Target, a SnoaL-like domain-containing protein from Actinomycetes: MTTAVETTLAHFNAWTGGDFEEALRHVSPDVVCDTPNGTLTGPEAYRGFMGPFAASLRSSKLLAAFGDDHQALIMYDAETALVADAPGAELHTVRDGLITSIKIIFDRQPFVEARRS

Starting antibody Fv, heavy and light variable domains: VH: EVQLVESGGGLVQPGGSLRLSCATSGYILGNGRIHWMRQAPGKGLEWVAGIGFFTGYPSHNQRFMDRFTISVDKSTSTAYMQMNSLRAEDTAVYYCARRNTNNTKNSPGFKRVWGQGTLVTVSS VL: DIQMTQSPSSLSASVGDRVTITCRASQDIGDTYNWYQQKPGKAPKLLIYYDDLLQSGVPSRFSGSGSGTDYTLTISSLQPEDFATYYCQQTYKPPRTFGQGTKVEIK

The predicted pose of the binder on its target:
């Protein structure tokens, strides 16, 4: 038996630890991901968003994790190649051991500024 | 300070088998993957397979899936690649590589470490 | 599989020249790629990871650029130790394919 927090932490530890393919194993084929940049449907759209972010990661620190049988909420600090201070928060809904819904909150502005050439 | 050493290469006849080892020494942070690459004489680099160090979850280049199998032994910090049904075109130097991810502010960043390679020669 | 096509396959240049090598992916890889330098008989050495980040100890004359499907390695002023073969590799998803390589030779 796996709580939503356990699934979410396994997912977090995988993508922050340099194993994005392992992180995807925790994600439902039907996943919907709400981000400040828009809504993403399915694992390939999620990879297109989260894969590059994970690849750019230099360090991370989990600040808090809470949840019940169905949902988990995490907050973390991250340092990326693009943005040195990139904290984030994620609300996951988990069904049958898979993440079916992700809502991500982060400050878009530093990333917008970093991409401006 | 982190070092990877490949071993297990050598001369083998077509149809034979070899088991390559990739031993890690030094301190490693994080759960990154160990990857195997190869390079035939005078040719470019090719990714063969990768495996999650703690999970043991593999990803394979489909060109090799039926013949090459990778695994890890966490207790000895060693990854393995079992190569079966070897062919002349498998002759190459085989490299392993690993990411040393640092999660502390005192030593930020990561470094990709390659071994020196082990030669596999498949010849009659 | 994501194909990585490098060009040129070889080039000749003089010390002090500005050198550019391009790599095209068969699909958008979200800036997730590496550039390697390899000298004969040696393991590849990572130069650039994730878009334009220099590996520790790599001289600042090396830089990466590009986005989407098109990526470039630039050496701003070629030095004698830079004559080598250069490879790009996409790390967006398995298999983590390499370009075929670009040999940089002395003119």
């Amino acid at each position: 038996m796996t709580t939503a927090v356990e699934t979410t932490l396994a997912h977090f530890n995988a993508w922050t630890g340099g194993d994005f393919e392992e992180a995807l194993r925790h994600v439902s084929p039907d996943v919907v991901c709400d981000t400040p940049n828009g809504t993403l449907t399915g694992p390939e759209a999620y990879r297109g968003f989260m894969g590059p972010f994970a690849a750019s990661l230099r360090s991370s620190k989990l600040l808090a994790a809470f949840g019940d049988d169905h949902q988990a909420l995490i907050m973390y600090d991250a340092e990326t190649a693009l943005v040195a201070d990139a904290p984030g928060a994620e609300l996951h809904t988990v069904r049958d051991g898979l993440i079916t819904s992700i809502k991500i909150i982060f400050d878009r502005q530093p990333f917008v500024e970093a991409r401006r050439s | 300070e982190v070092q990877l050493v490949e071993s297990g290469g050598g001369l083998v006849q077509p149809g034979g088998s070899l088991r390559l080892s990739c031993a890690t020494s030094g301190y490693i942070l994080g759960n990154g993957r160990i990857h195997w690459m190869r390079q035939a004489p005078g040719k470019g680099l090719e990714w063969v397979a990768g495996i999650g160090f703690f999970t043991g979850y593999p990803s394979h280049n489909q060109r090799f899936m039926d013949r090459f199998t990778i695994s890890v032994d966490k207790s000895t910090s060693t990854a393995y690649m079992q190569m079966n049904s070897l062919r002349a075109e498998d002759t190459a130097v085989y490299y392993c590589a690993r990411r040393n991810t640092n999660n502390t502010k005192n030593s930020p960043g990561f470094k990709r470490v390659w071994g020196q390679g082990t030669l596999v020669t498949v010849s009659s | 599989d994501i194909q990585m096509t490098q060009s040129p396959s070889s080039l000749s240049a003089s010390v002090g020249d500005r050198v550019t090598i391009t790599c095209r992916a068969s699909q958008d890889i979200g800036d997730t790629y590496n550039w390697y330098q390899q000298k004969p008989g040696k393991a590849p050495k990572l130069l650039i990871y994730y878009d334009d980040l220099l590996q520790s100890g790599v001289p600042s004359r090396f830089s990466g650029s590009g986005s989407g499907t098109d990526y470039t390695l630039t050496i701003s002023s070629l030095q004698p130790e830079d004559f080598a073969t250069y490879y790009c590799q996409q790390t967006y998803k398995p298999p983590r394919t390499f370009g075929q390589g670009t040999k940089v030779e002395i003119k």

The site is largely helical. The heavy chain meets target G17, D19, E22, R25 and L57, while the light chain meets target E21, E44, R47, G48, P52, S56 and A81. Numbering is sequential along each chain and follows no antibody scheme. All structures and binding outcomes are computed, and none is measured. Each variant is compared with its parent, the best design so far.

## Variant 1: heavy 57

Given Y to D at heavy position 57, the variant is expected to bind less well than the parent. In CDR-H2, Y57 lies against target R25, whereas the variant has no reliable pose. Aspartate could in principle pair with arginine, but it is short and may be repelled by target E22.

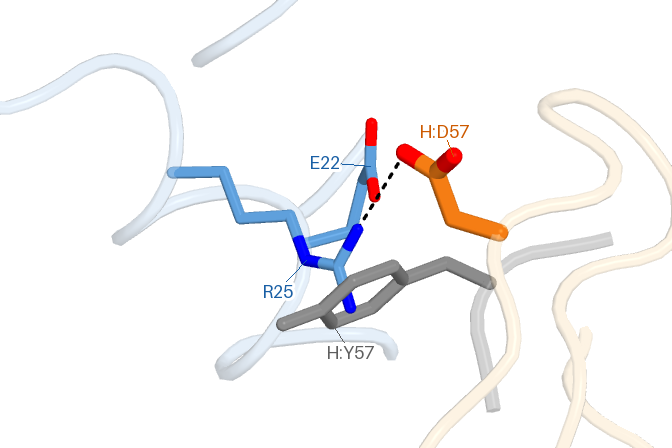
Heavy Y to D at position 57 near target E22 and R25, with the old side chain gray, the new orange and target residues blue. Throughout, dashed lines are the polar contacts of just the one model drawn; the discussion ignores those that don't recur across predictions.

## Variant 2: light 50

The predicted outcome of Y to V at light position 50 is a gain in binding. This CDR-L2 residue moves from packing against target P52 and S56 to packing against target A55 and S56. A compact nonpolar group may fit these small helical residues better than a ring does. The variant becomes the parent.

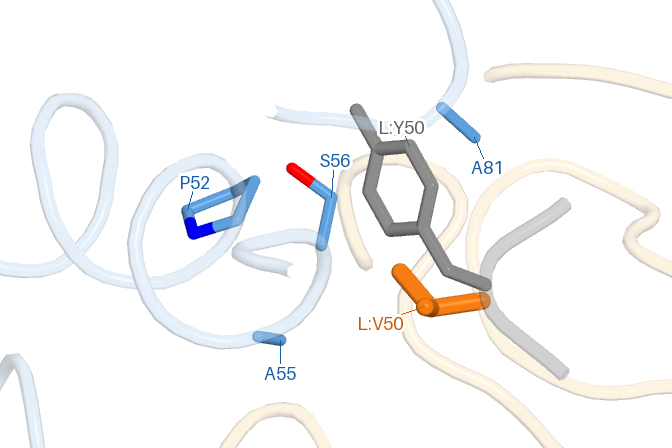
Light Y to V at position 50, with target P52, A55, S56 and A81.

## Variant 3: heavy 33

If A replaces R at heavy position 33, modelled binding drops sharply. In CDR-H1, R33 forms a salt bridge with target D19 and rests against it and target E21. Alanine has neither the charge nor the reach for this acidic patch, and the variant cannot be placed with confidence.

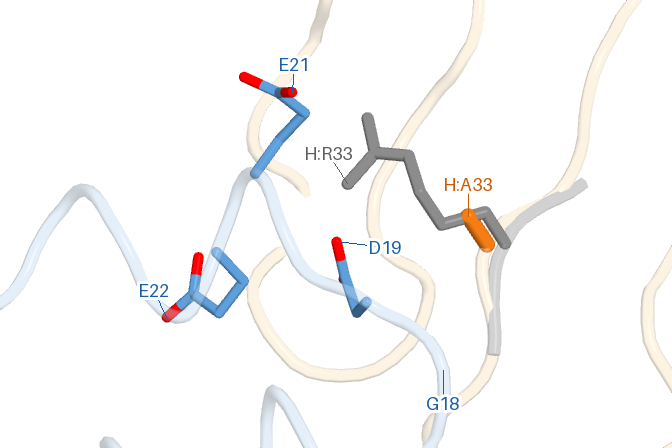
Heavy R to A at position 33, with target G18, D19, E21 and E22.

## Variant 4: light 32

T to V at light position 32 is flagged for a predicted affinity gain. In the parent, T32 of CDR-L1 only grazes target P52 and A55, while valine packs against both. Exchanging a hydroxyl for a methyl preserves the shape and probably suits this nonpolar surface. The change is carried forward alongside light V50.

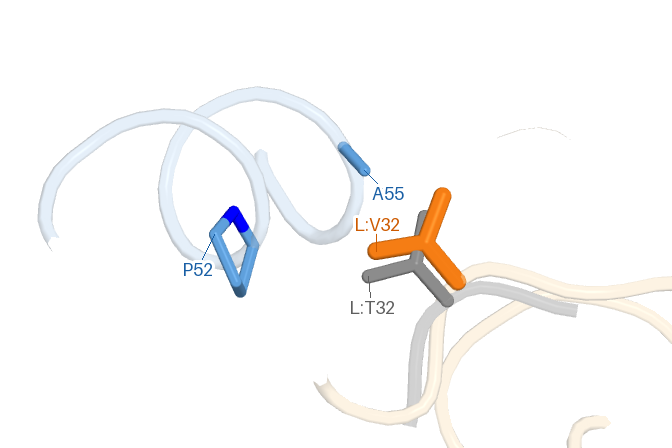
Light T to V at position 32, with target P52 and A55.

## Variant 5: heavy 33

With R to F at heavy position 33, the variant is predicted to be a much weaker binder than the parent. Phenylalanine cannot reproduce the salt bridge to target D19, and no dependable pose emerges. Bulk apparently does not substitute for charge.

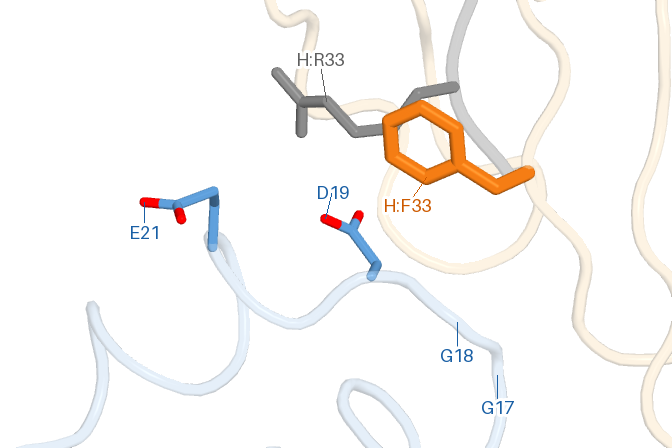
Heavy R to F at position 33, with target G17, G18, D19 and E21.

## Variant 6: heavy 104

Given T to I at heavy position 104, the variant is expected to bind about as well as the parent. Neither side chain at this CDR-H3 position touches the target consistently, so the added hydrophobic surface has no evident partner. Heavy T55 gains a hydrogen bond to target E22 without net benefit, and the change is not kept.

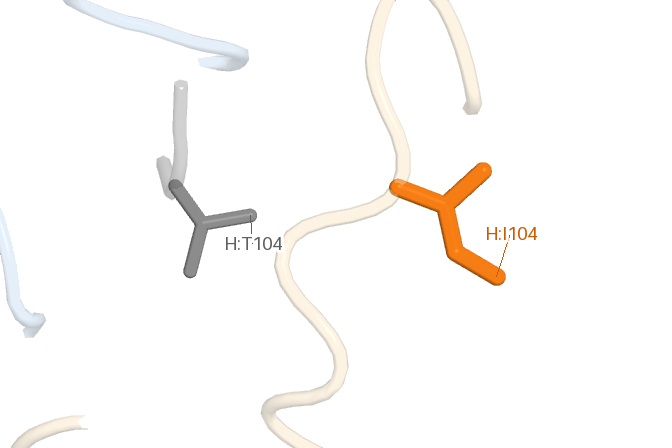
Heavy T to I at position 104, with the old binder laid onto the new pose and no target residue near enough to draw.

## Variant 7: heavy 57

The computed outcome of Y to D at heavy position 57, now alongside light V32 and V50, is a large loss of binding. The tyrosine that packs against target R25 is removed, and the pose is again uncertain. The improved light-chain packing does not compensate.

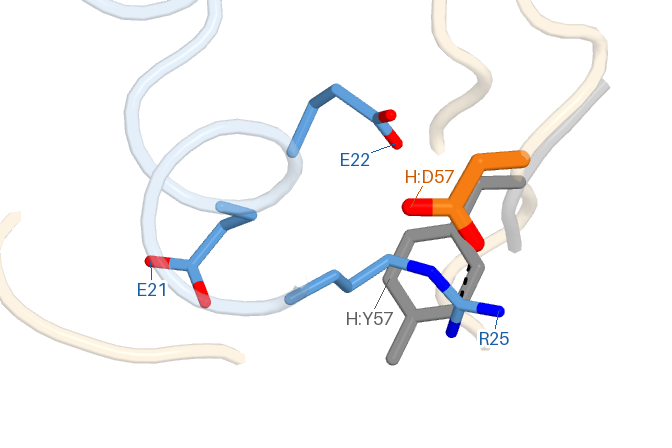
Heavy Y to D at position 57, with target E21, E22 and R25.

## Variant 8: heavy 105

If K is changed to E at heavy position 105, predicted binding stays roughly flat. Neither residue holds a steady target contact, which may be why this CDR-H3 position tolerates charge reversal. Heavy T101 and N103 newly touch target G17 and T16, respectively, but the parent is retained.

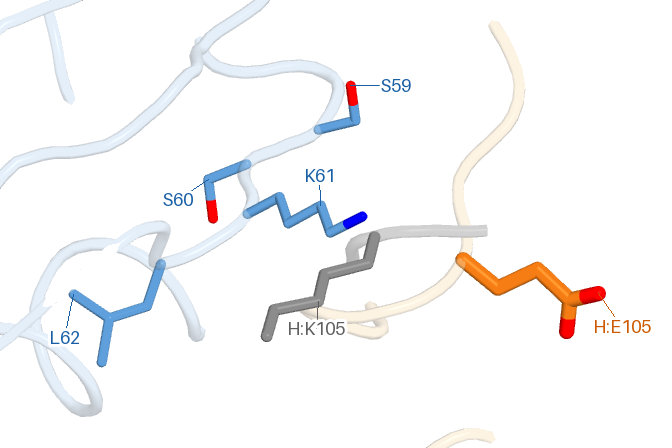
Heavy K to E at position 105, with target S59, S60, K61 and L62.

## Variant 9: light 93

K to E at light position 93 is flagged for a large predicted affinity loss. In CDR-L3, K93 forms a salt bridge with target E44 and lies against target R47. The variant lacks a trustworthy pose, plausibly because the change turns attraction to that glutamate into repulsion.

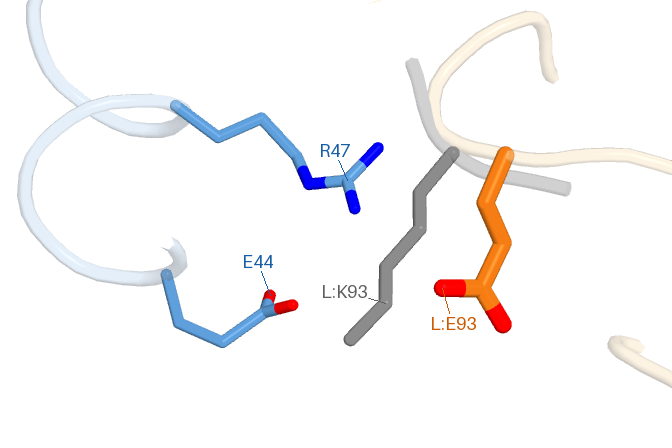
Light K to E at position 93, with target E44 and R47.

## Variant 10: heavy 55

With T to V at heavy position 55, the variant is modelled as a weaker binder than the parent. Both residues pack against target E22 from CDR-H2, so the contacts alone do not explain the loss. Unlike light position 32, this position faces a carboxylate, which probably prefers a neighbouring hydroxyl to a methyl.

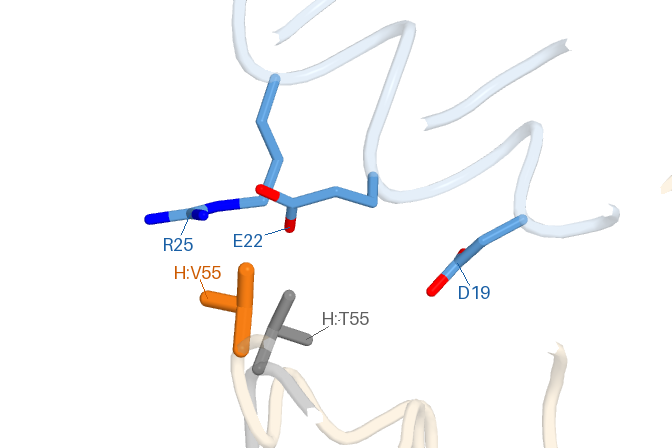
Heavy T to V at position 55, with target D19, E22 and R25.

## Variant 11: heavy 33

Given R to T at heavy position 33, the variant is expected to fall short of the parent in binding. Threonine packs against target G18 and D19, but the salt bridge is gone and the pose shifts. Heavy Y57 now touches target E22 and heavy R99 hydrogen-bonds to the backbone of target A54 and A55, while light Y92 loses its backbone hydrogen bond to target R47. These rearrangements seem insufficient to replace the charge pair.

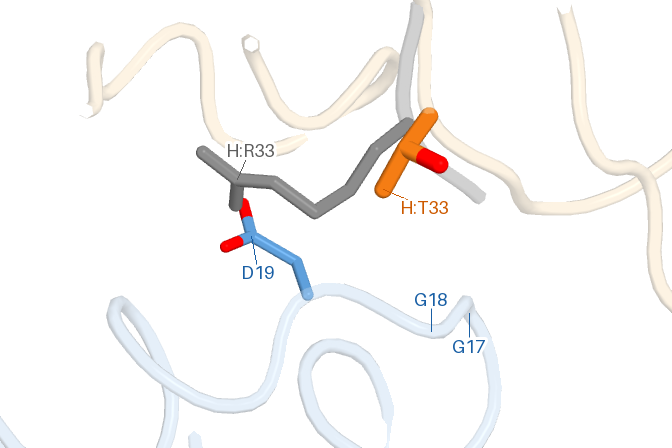
Heavy R to T at position 33, with target G17, G18 and D19 and the old binder laid onto the new pose.

## Variant 12: heavy 103

The predicted outcome of N to G at heavy position 103 is no real change in binding. Asparagine only brushes target T16, and glycine comes just as lightly against target R58 and S59. This stretch of CDR-H3 appears peripheral, and the parent stands.

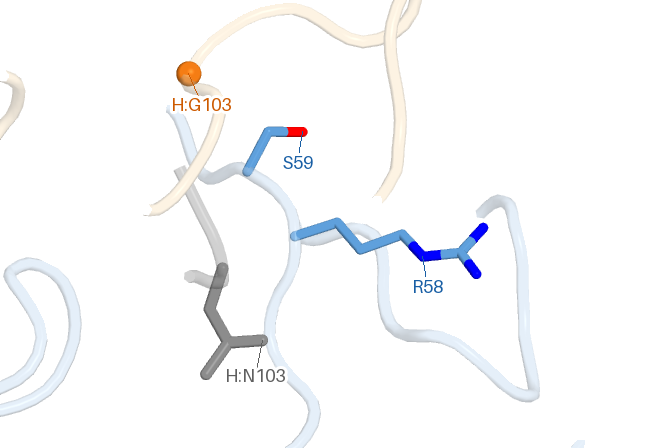
Heavy N to G at position 103, with target R58 and S59 and the old binder laid onto the new pose.

## Variant 13: heavy 57

If Y is changed to K at heavy position 57, binding is predicted to go down. Lysine keeps the packing against target R25 and adds target E22, without forming a salt bridge. New hydrogen bonds join the heavy P58 backbone to target R25, and heavy R99 to the target L57 backbone. Losing the ring and placing a positive charge beside arginine may outweigh these additions.

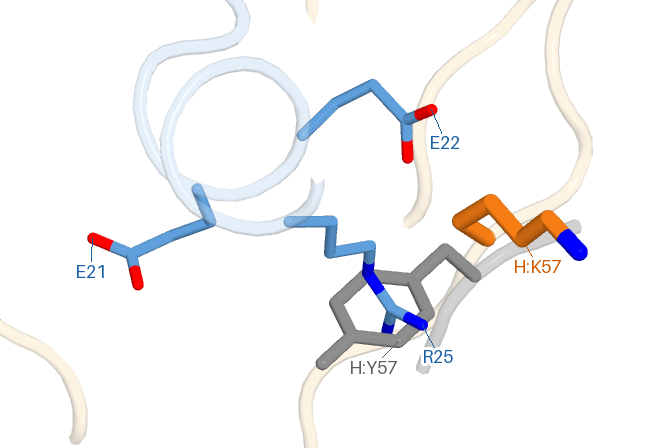
Heavy Y to K at position 57, with target E21, E22 and R25.

## Variant 14: light 94

P to R at light position 94 is flagged for a steep fall in predicted affinity. In CDR-L3, P94 sits against target E21. Although arginine might pair with that glutamate, no convincing pose is found. Proline may hold the loop in shape, or the larger side chain may not fit.

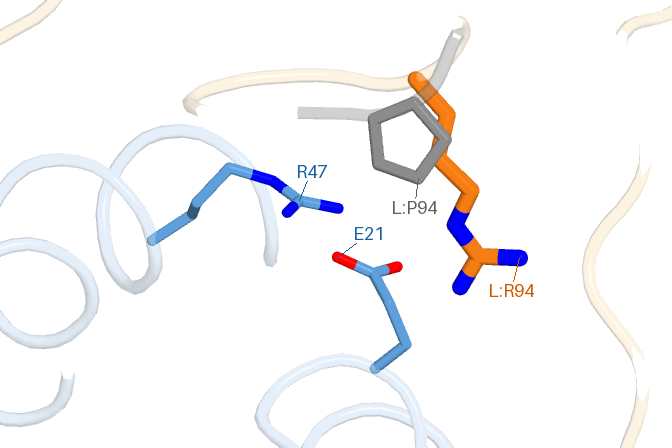
Light P to R at position 94, with target E21 and R47 and the variant laid onto the earlier design's pose.

## Variant 15: light 50

With V to Q at light position 50, the variant is computed to be a weaker binder than the parent. Glutamine still packs against target A55 and S56, and adds a hydrogen bond to the target A55 backbone. That bond may not repay the cost of desolvating and ordering a flexible polar side chain. Valine, smaller than both glutamine and tyrosine, is retained.

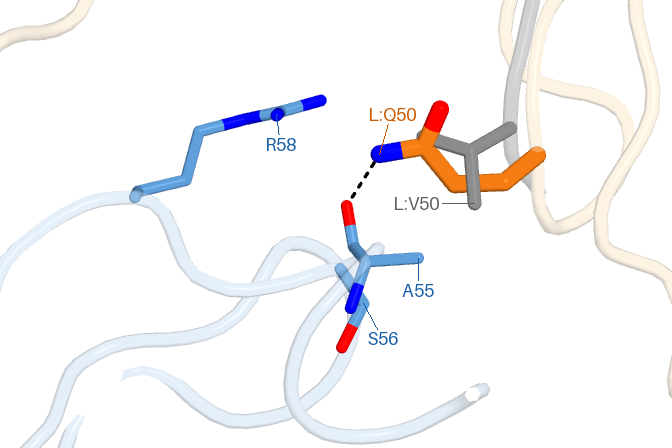
Light V to Q at position 50, with target A55, S56 and R58.

## Variant 16: heavy 57

Given Y to H at heavy position 57, the variant is expected to far surpass the parent in binding. Histidine preserves the packing against target R25 and hydrogen-bonds to both target E22 and R25. Heavy T55 also gains a hydrogen bond to target E22. A mostly neutral ring that can both donate and accept hydrogen bonds probably suits this acid and base pair better than tyrosine, aspartate or lysine. The change is kept.

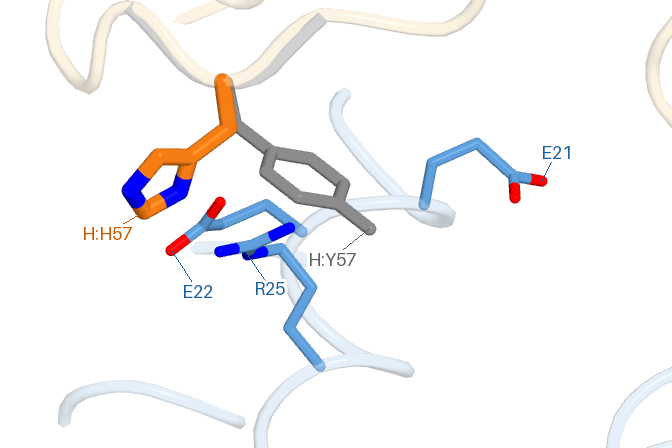
Heavy Y to H at position 57, with target E21, E22 and R25.

## Final design and target preferences

The best design combines Y to V at light position 50, T to V at light position 32 and Y to H at heavy position 57. It has a confidently modelled interface and is predicted to bind far better than the starting antibody.

Final sequence: VH: EVQLVESGGGLVQPGGSLRLSCATSGYILGNGRIHWMRQAPGKGLEWVAGIGFFTGHPSHNQRFMDRFTISVDKSTSTAYMQMNSLRAEDTAVYYCARRNTNNTKNSPGFKRVWGQGTLVTVSS VL: DIQMTQSPSSLSASVGDRVTITCRASQDIGDVYNWYQQKPGKAPKLLIYVDDLLQSGVPSRFSGSGSGTDYTLTISSLQPEDFATYYCQQTYKPPRTFGQGTKVEIK

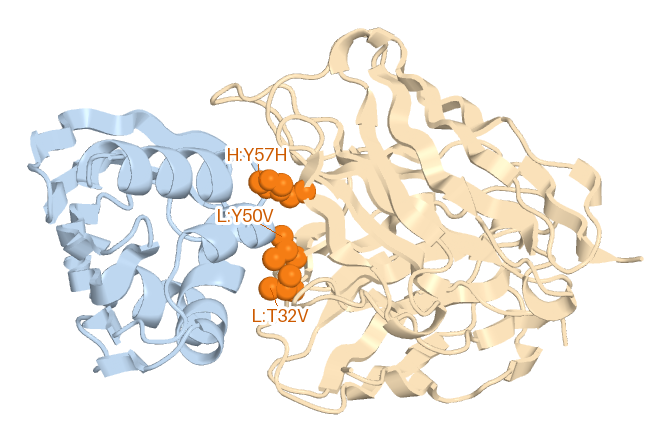
The final complex, with the target pale blue, the binder pale orange and side chains that differ from the start as orange spheres.

The predictions favor positive charge at heavy R33 and light K93, opposite target D19 and E44, and a proline at light 94 against target E21. Around target E22 and R25, they favor uncharged hydrogen-bonding groups, namely threonine at heavy 55 and histidine at heavy 57. Over target P52, A55 and S56, they favor compact nonpolar side chains, with valine at light 32 and 50.

Other contacts in the final model are untested by substitution. Heavy G32 bonds backbone to backbone with target G17, light Y92 spans target R47, G48 and P52, light L53 meets target A81, and light D51 touches target L82 and forms a salt bridge with target R115.

The predictions argue against disrupting the salt bridges to target D19 and E44, placing either charge at heavy 57, removing the heavy 55 hydroxyl, or putting long or bulky residues at light 50 and 94. The changes tried at heavy 103 to 105 make little predicted difference.